User: What surface does this 63-residue minibinder cover on its target, a bacterial SCP-2 sterol transfer family protein?

Target: MAVTCAEIFARMPEQFDAEVAGDWDAKVAYKIEGEGGGNWAMTVSNGSCSVAQGEVDDATATIITDCETWVGIAEGSVEPTTAFMTGKIRIEGNMADVMKAQKVIKRADA

Starting binder: SEEAERYRRLGEEQWRLFEEFAERVPRDSPAFRAMQRVASEGPPRDAEAVEENVRRLREALAQ

Co-folded model of the target and the binder:
């Protein structure tokens, strides 16, 4: 089954775990390069999560990758560690916000 | 190969250490800044570089 990266981003608010997030507030930008890509931002505030398409200039962290890699991470077919170590994802800004972001969004098959 | 497998295992440990810093280390601490420096240098080029990163992260946590 093929899942687009746009679908991954559209589902993120529904997969958000407010208990794991606690009082964490952040805005994380996602720059998805290549075919099927685009720009998204996840905003977590007061236990709520929203995702918008578009560029932002106030993100605390930015994840740069391509659609194939991002879909693979979301579906569990690509390990985030492997993607980082092989240069498939690039992280700018606050690493702790990136780590927290991966924990607050439940993956579909996990 | 053994070297590729070593790189993979060390990379997993580096990622686990990043997670530990994010969960347990205050953002305004010297230890956190040490982790952020490692992260900002990008992916390590080989197993030796990952091993050095793991050592740096472990030393920072031992503070």
């Amino acid at each position: 089954m093929a899942v687009t990266c746009a679908e991954i981003f559209a589902r993120m608010p529904e997969q958000f775990d407010a208990e794991v997030a606690g009082d964490w507030d952040a805005k994380v930008a996602y720059k998805i390069e290549g075919e099927g890509g685009g720009n998204w931002a996840m905003t977590v505030s007061n236990g709520s999560c929203s995702v918008a398409q578009g560029e932002v200039d106030d993100a605390t962290a930015t994840i740069i990758t391509d659609c194939e890699t991002w879909v693979g991470i979301a579906e569990g077919s690509v390990e985030p560690t492997t993607a980082f170590m092989t240069g498939k994802i690039r992280i700018e800004g606050n690493m702790a916000d990136v780590m927290k972001a991966q924990k607050v969004i439940k993956r579909a098959d996990a | 190969s053994e070297e590729a497998e070593r790189y993979r295992r060390l990379g997993e440990e580096q990622w686990r250490l990043f997670e530990e810093f994010a969960e347990r280390v205050p953002r305004d601490s010297p230890a956190f800044r040490a982790m952020q420096r490692v992260a900002s240098e990008g992916p390590p080029r080989d197993a030796e570089a990952v091993e050095e990163n793991v050592r740096r992260l472990r030393e920072a946590l031992a503070q």

Advisor: It covers a largely hydrophobic helical patch including the target's F84, M85, M95 and M99, alongside strand residue I91, a short loop and charged D97 and K103. All structures and outcomes here are computed, with no assay behind them. Swaps are always in the binder, and the residues they touch are the target's.

User: W15, in helix 1, rests on P80, T81, F84, I91 and M99; M35, in helix 2, on M95. What do W15Y and M35Y together do to affinity?

Advisor: They reduce predicted affinity sharply, leaving no reliable pose. Tyrosine may fit these greasy sites poorly, but neither swap is isolated.

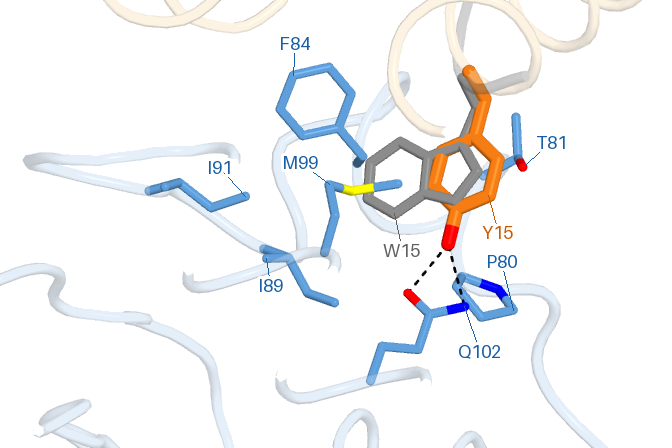
W15Y near the target's F84, I91 and M99, with the old side chain gray, the new orange and target residues blue. In every panel, a dashed line is a polar contact in that particular model; the discussion ignores those that don't recur across predictions.

User: Loop residue R27 forms a salt bridge with D97. True or false: R27E would outperform the starting design.

Advisor: True, by a wide predicted margin, so it becomes the working design. E27 hydrogen-bonds to N94, and the binder's W15 to Q102. These bonds may outweigh placing like charges together at D97.

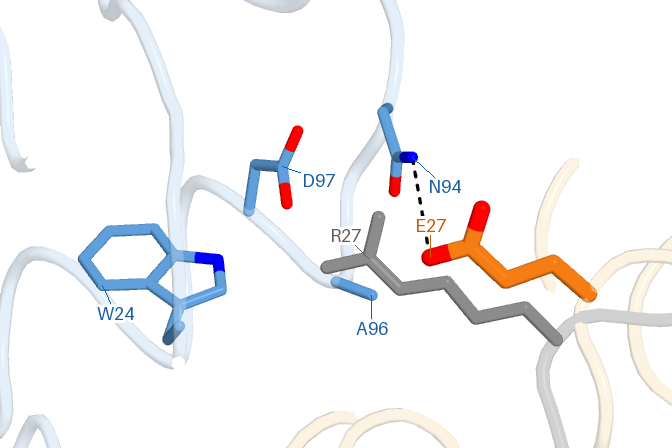
R27E beside the target's N94 and D97.

User: Q36, in helix 2, hydrogen-bonds to the backbone of G93 and M95; V50, in helix 3, contacts M85. Does Q36M with V50K damage the interface?

Advisor: Yes, predicted binding suffers badly, with no dependable pose. Methionine cannot replace those bonds, and lysine brings charge to a nonpolar contact; either could be responsible.

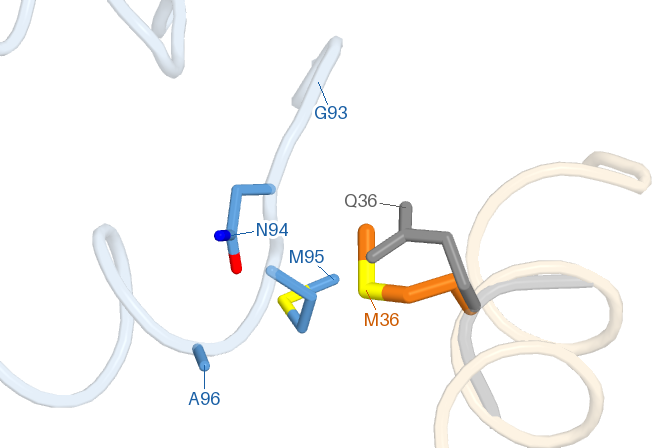
Q36M, overlaid on the earlier pose, near the target's G93 and M95.

User: In helix 1, F18 lies against F84, M95 and M99, while E19 touches M99 and hydrogen-bonds to Q102. Does F18Y with E19P make the association less stable?

Advisor: Yes, much less in the prediction, which settles on no pose. Proline may disrupt the helix, or the added hydroxyl may be buried unpaired.

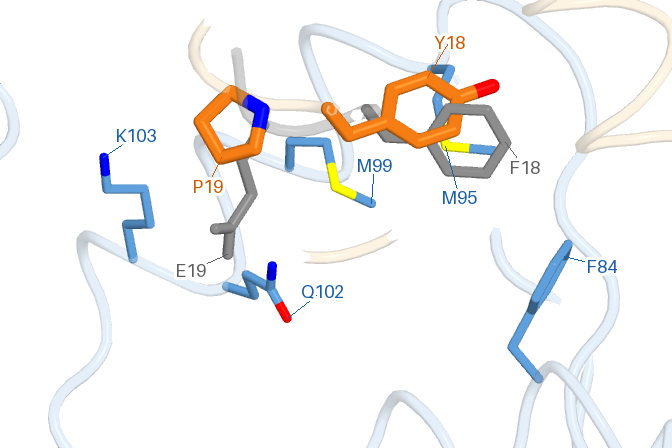
F18Y and E19P, overlaid on the earlier pose, near the target's F84, M99 and Q102.

User: Y7, in helix 1, touches M85 and hydrogen-bonds to its backbone; A39, in helix 2, meets M95. How do Y7A and A39V affect affinity?

Advisor: They lower predicted affinity. A7 only grazes M85, V39 reaches I91 as well as M95, and the binder's W15 trades Q102 for M95. Lost packing or new crowding could explain it.

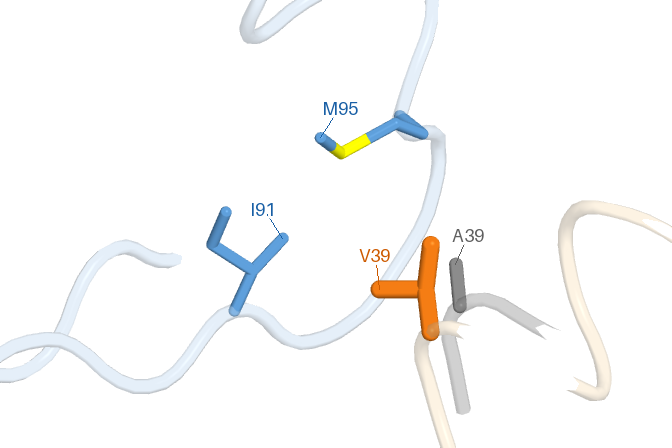
A39V beside the target's I91 and M95.

User: A22, in helix 1, nestles against A96, M99 and K100; loop residue P43 against M85. True or false: A22V with P43L would beat the working design.

Advisor: False, it is predicted to fall far short, without a credible pose. Valine may be too bulky, or the loop may need proline's rigidity.

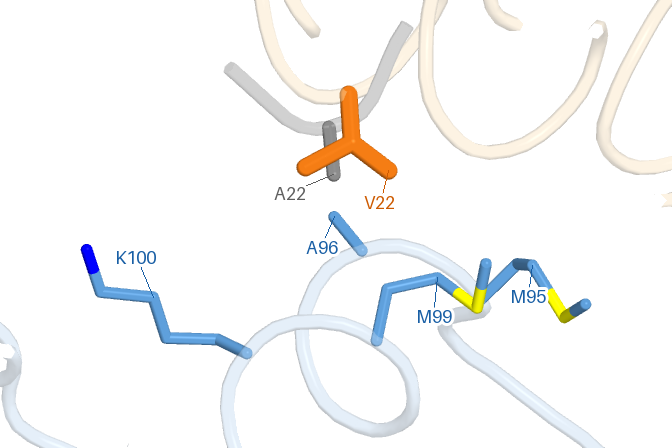
A22V near the target's A96, M99 and K100.

User: E12, in helix 1, brushes T81, and Q36 holds the backbone of G93 and M95. Does E12K with Q36Y harm the interface?

Advisor: Yes, modelled binding suffers severely, and no clear pose emerges. Tyrosine probably cannot reproduce the bonds of glutamine's amide, though this mutant alone cannot assign blame.

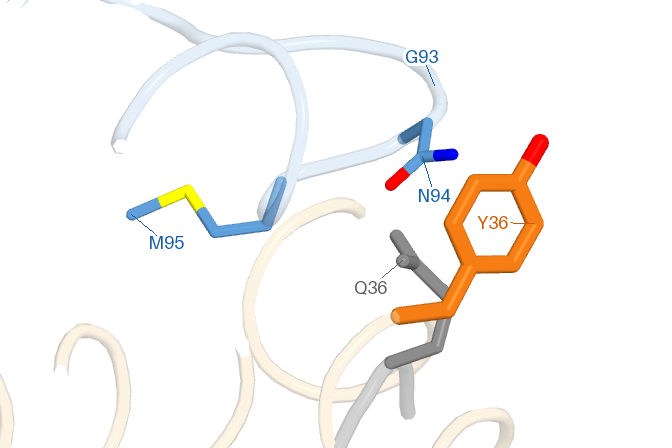
Q36Y near the target's G93, N94 and M95.

User: E23, in helix 1, forms a salt bridge with K103. Does E23D, paired with E12K beside T81, destabilize the association?

Advisor: No, predicted stability is about the same, and the working design stays. D23 keeps the bridge, while K12 skims E79 and T81. That tolerance points to Q36Y as the previous mutant's problem.

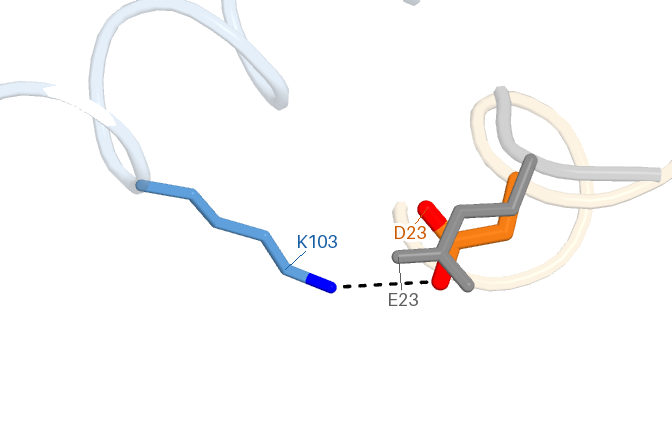
E23D beside the target's K103.

User: What does Y7W do to affinity, given tyrosine's packing and backbone bond at M85?

Advisor: It leaves predicted affinity about level and is not kept. W7 loses the bond but still covers M85, suggesting that a large ring suffices.

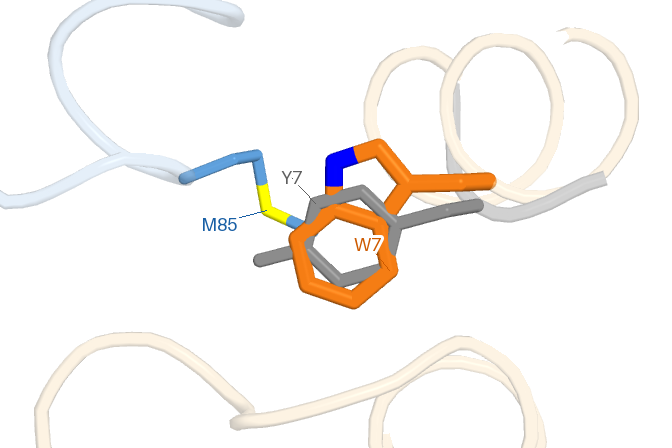
Y7W beside the target's M85.

User: True or false: Y7L with A39Y, changing contacts at M85 and M95 respectively, would outperform the working design.

Advisor: False, it is expected to do far worse, with no trustworthy pose. Tyrosine may overfill alanine's space, although the ring at position 7 also disappears.

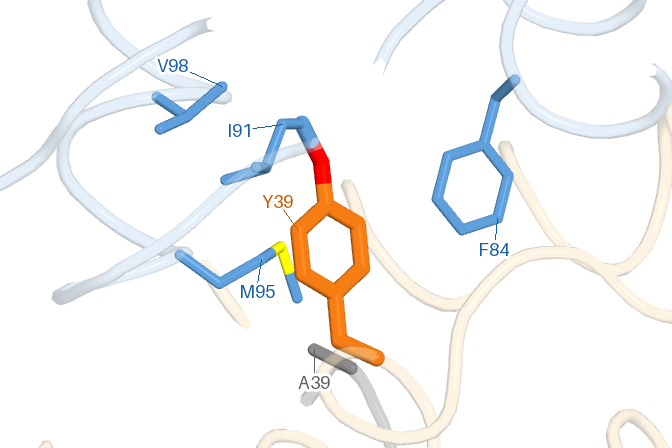
A39Y near the target's F84, I91 and M95.

User: In helix 3, V50 touches M85, while E52 has no lasting contact. Does V50A with E52R damage the interface?

Advisor: No, predicted binding benefits, and both swaps enter the working design. Neither new residue steadily touches the target, though the binder's E19 now reaches K103. The contacts offer no clear explanation.

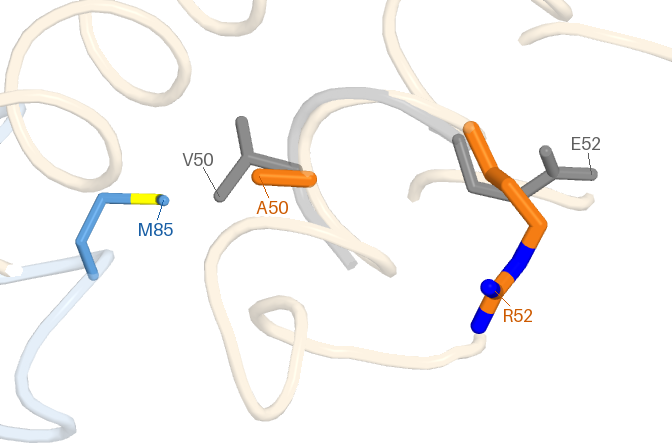
V50A and E52R, shown with the target's M85.

User: W15 spans the hydrophobic patch and bonds to Q102; A22 sits against A96, M99 and K100. Does W15E with A22S make the association less stable?

Advisor: Yes, far less in the model, which finds no convincing pose. Both add polarity, and burying glutamate would plausibly be especially costly.

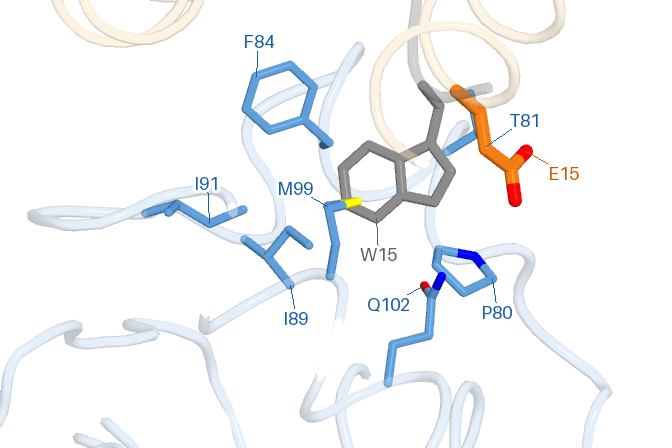
W15E, overlaid on the earlier pose, near the target's F84, I91 and M99.

User: Y7 still holds M85, and E23 pairs with K103. What do Y7V and E23M do to affinity?

Advisor: They reduce predicted affinity. V7 hardly reaches M85, and M23 leans on K100. The binder's E19 takes over the K103 bridge but leaves M99 and Q102. Either swap could account for the decline.

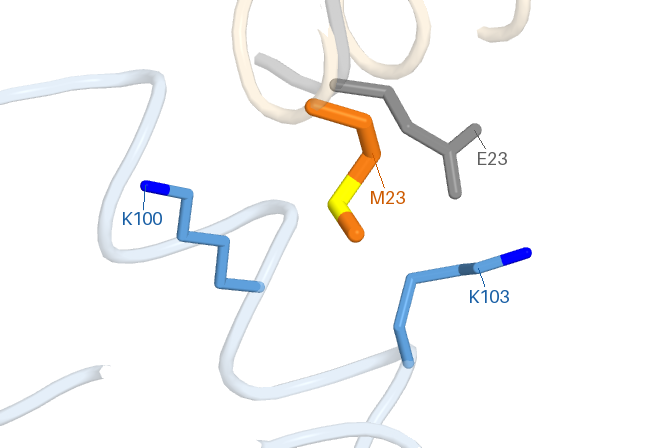
E23M near the target's K100 and K103.

User: E12 now rests on T81, and A39 on M95. True or false: E12D with A39L would beat the working design.

Advisor: False, predicted binding is far weaker, with no reliable pose. Every mutant enlarging A39 has fared worse, suggesting limited room, though each carries another swap.

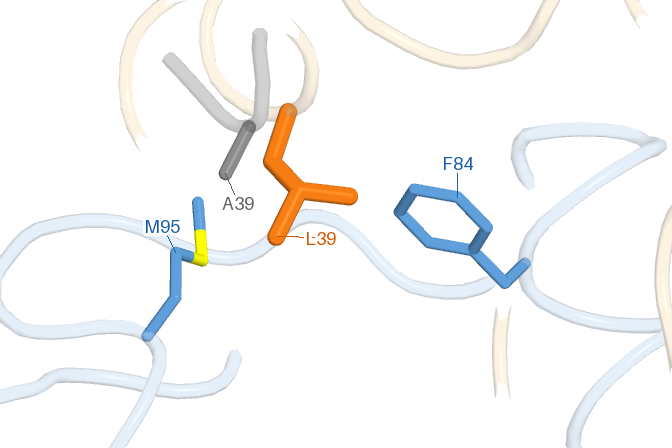
A39L near the target's F84 and M95.

User: E19 contacts M99 and K103 and hydrogen-bonds to Q102. Does E19A hurt the interface?

Advisor: No, predicted binding improves, and A19 joins the working design. It just brushes M99. Perhaps alanine's helix preference, or avoiding a partly buried charge, outweighs the lost bond.

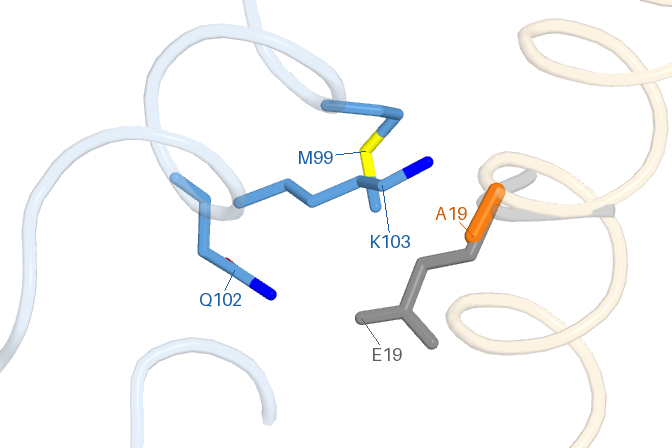
E19A near the target's M99, Q102 and K103.

User: Does A22R, at the contact with A96, M99 and K100, destabilize the association?

Advisor: Yes, greatly, according to a prediction that yields no firm pose. Arginine is probably too large here, and it brings positive charge near K100.

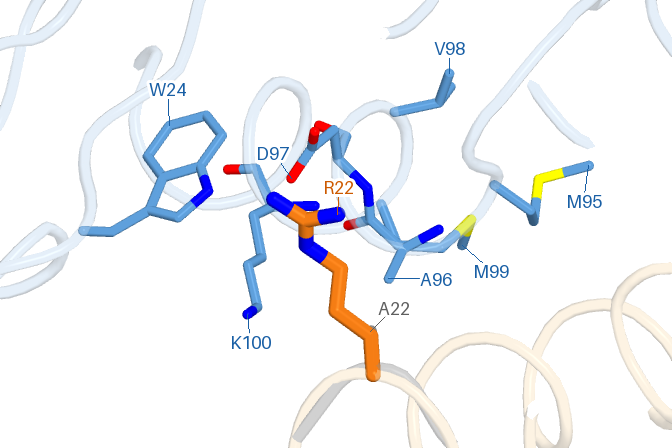
A22R, overlaid on the earlier pose, near the target's A96, M99 and K100.

User: W15 touches P80, T81, F84, I91, M99 and Q102. What does W15L do to affinity?

Advisor: It cuts predicted affinity steeply. L15 reaches only T81 and F84, and the binder's A22 loses M99 and K100. Hydrophobicity alone seems insufficient without tryptophan's broad ring.

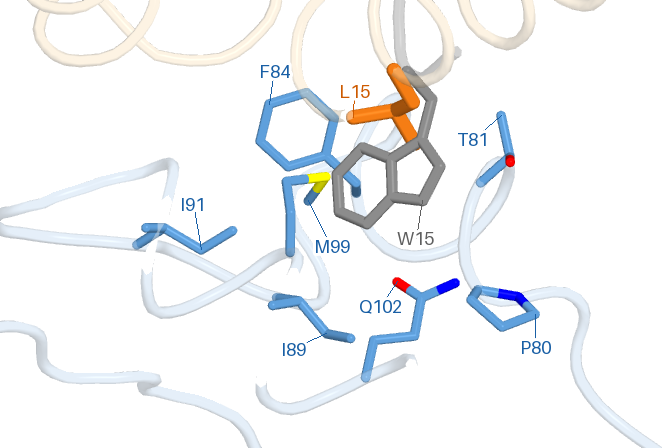
W15L near the target's T81, F84 and M99.

User: Y7 holds M85, and Q14, also in helix 1, grazes F84. True or false: Y7W with Q14M would outperform the working design.

Advisor: True, predicted binding improves, and both are kept. W7 covers M85 and T86, M14 makes no steady contact, and the binder's F18 leaves F84. The wider packing may help, but Y7W alone tied in an earlier design, so credit is uncertain.

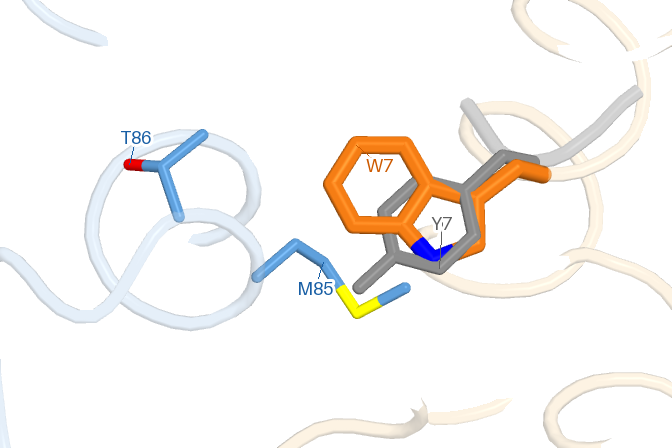
Y7W beside the target's M85 and T86.

User: Which design comes out best?

Advisor: This one, carrying Y7W, Q14M, E19A, R27E, V50A and E52R, is predicted to bind far better than the start.

Final binder: SEEAERWRRLGEEMWRLFAEFAERVPEDSPAFRAMQRVASEGPPRDAEAAERNVRRLREALAQ

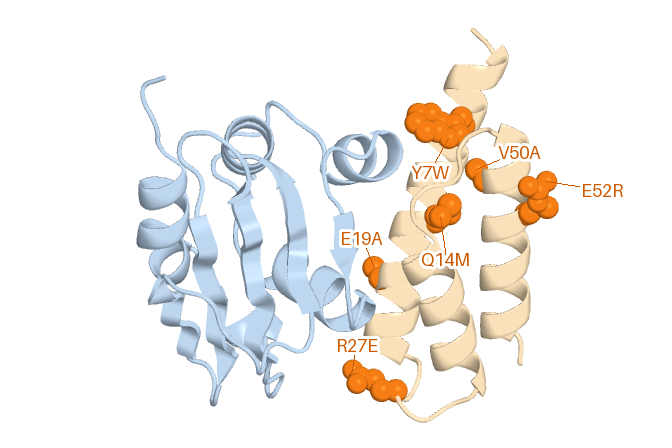
The final complex, with the target pale blue, the binder pale orange and changed side chains as orange spheres.

User: What does this target want from a binder?

Advisor: The predictions favor tryptophan at binder position 15 across the hydrophobic patch, an aromatic at 7 over the target's M85, and alanine at 19 and 22 against its M99. Around this core, they favor glutamate at 27 bonding to the target's N94, and glutamine at 36 holding the neighboring backbone. An acid at 23 to meet the target's K103 and alanine at 39 also look useful, though the evidence for 23, 36 and 39 comes from paired swaps. The binder's F18, F32, M35, P43 and P44 complete the nonpolar cover, but none is tested alone.

The predictions most clearly disfavor shrinking the binder's W15 or putting arginine at 22. More tentatively, they argue against bulk at 39, proline within helix 1, and polar groups in the hydrophobic core.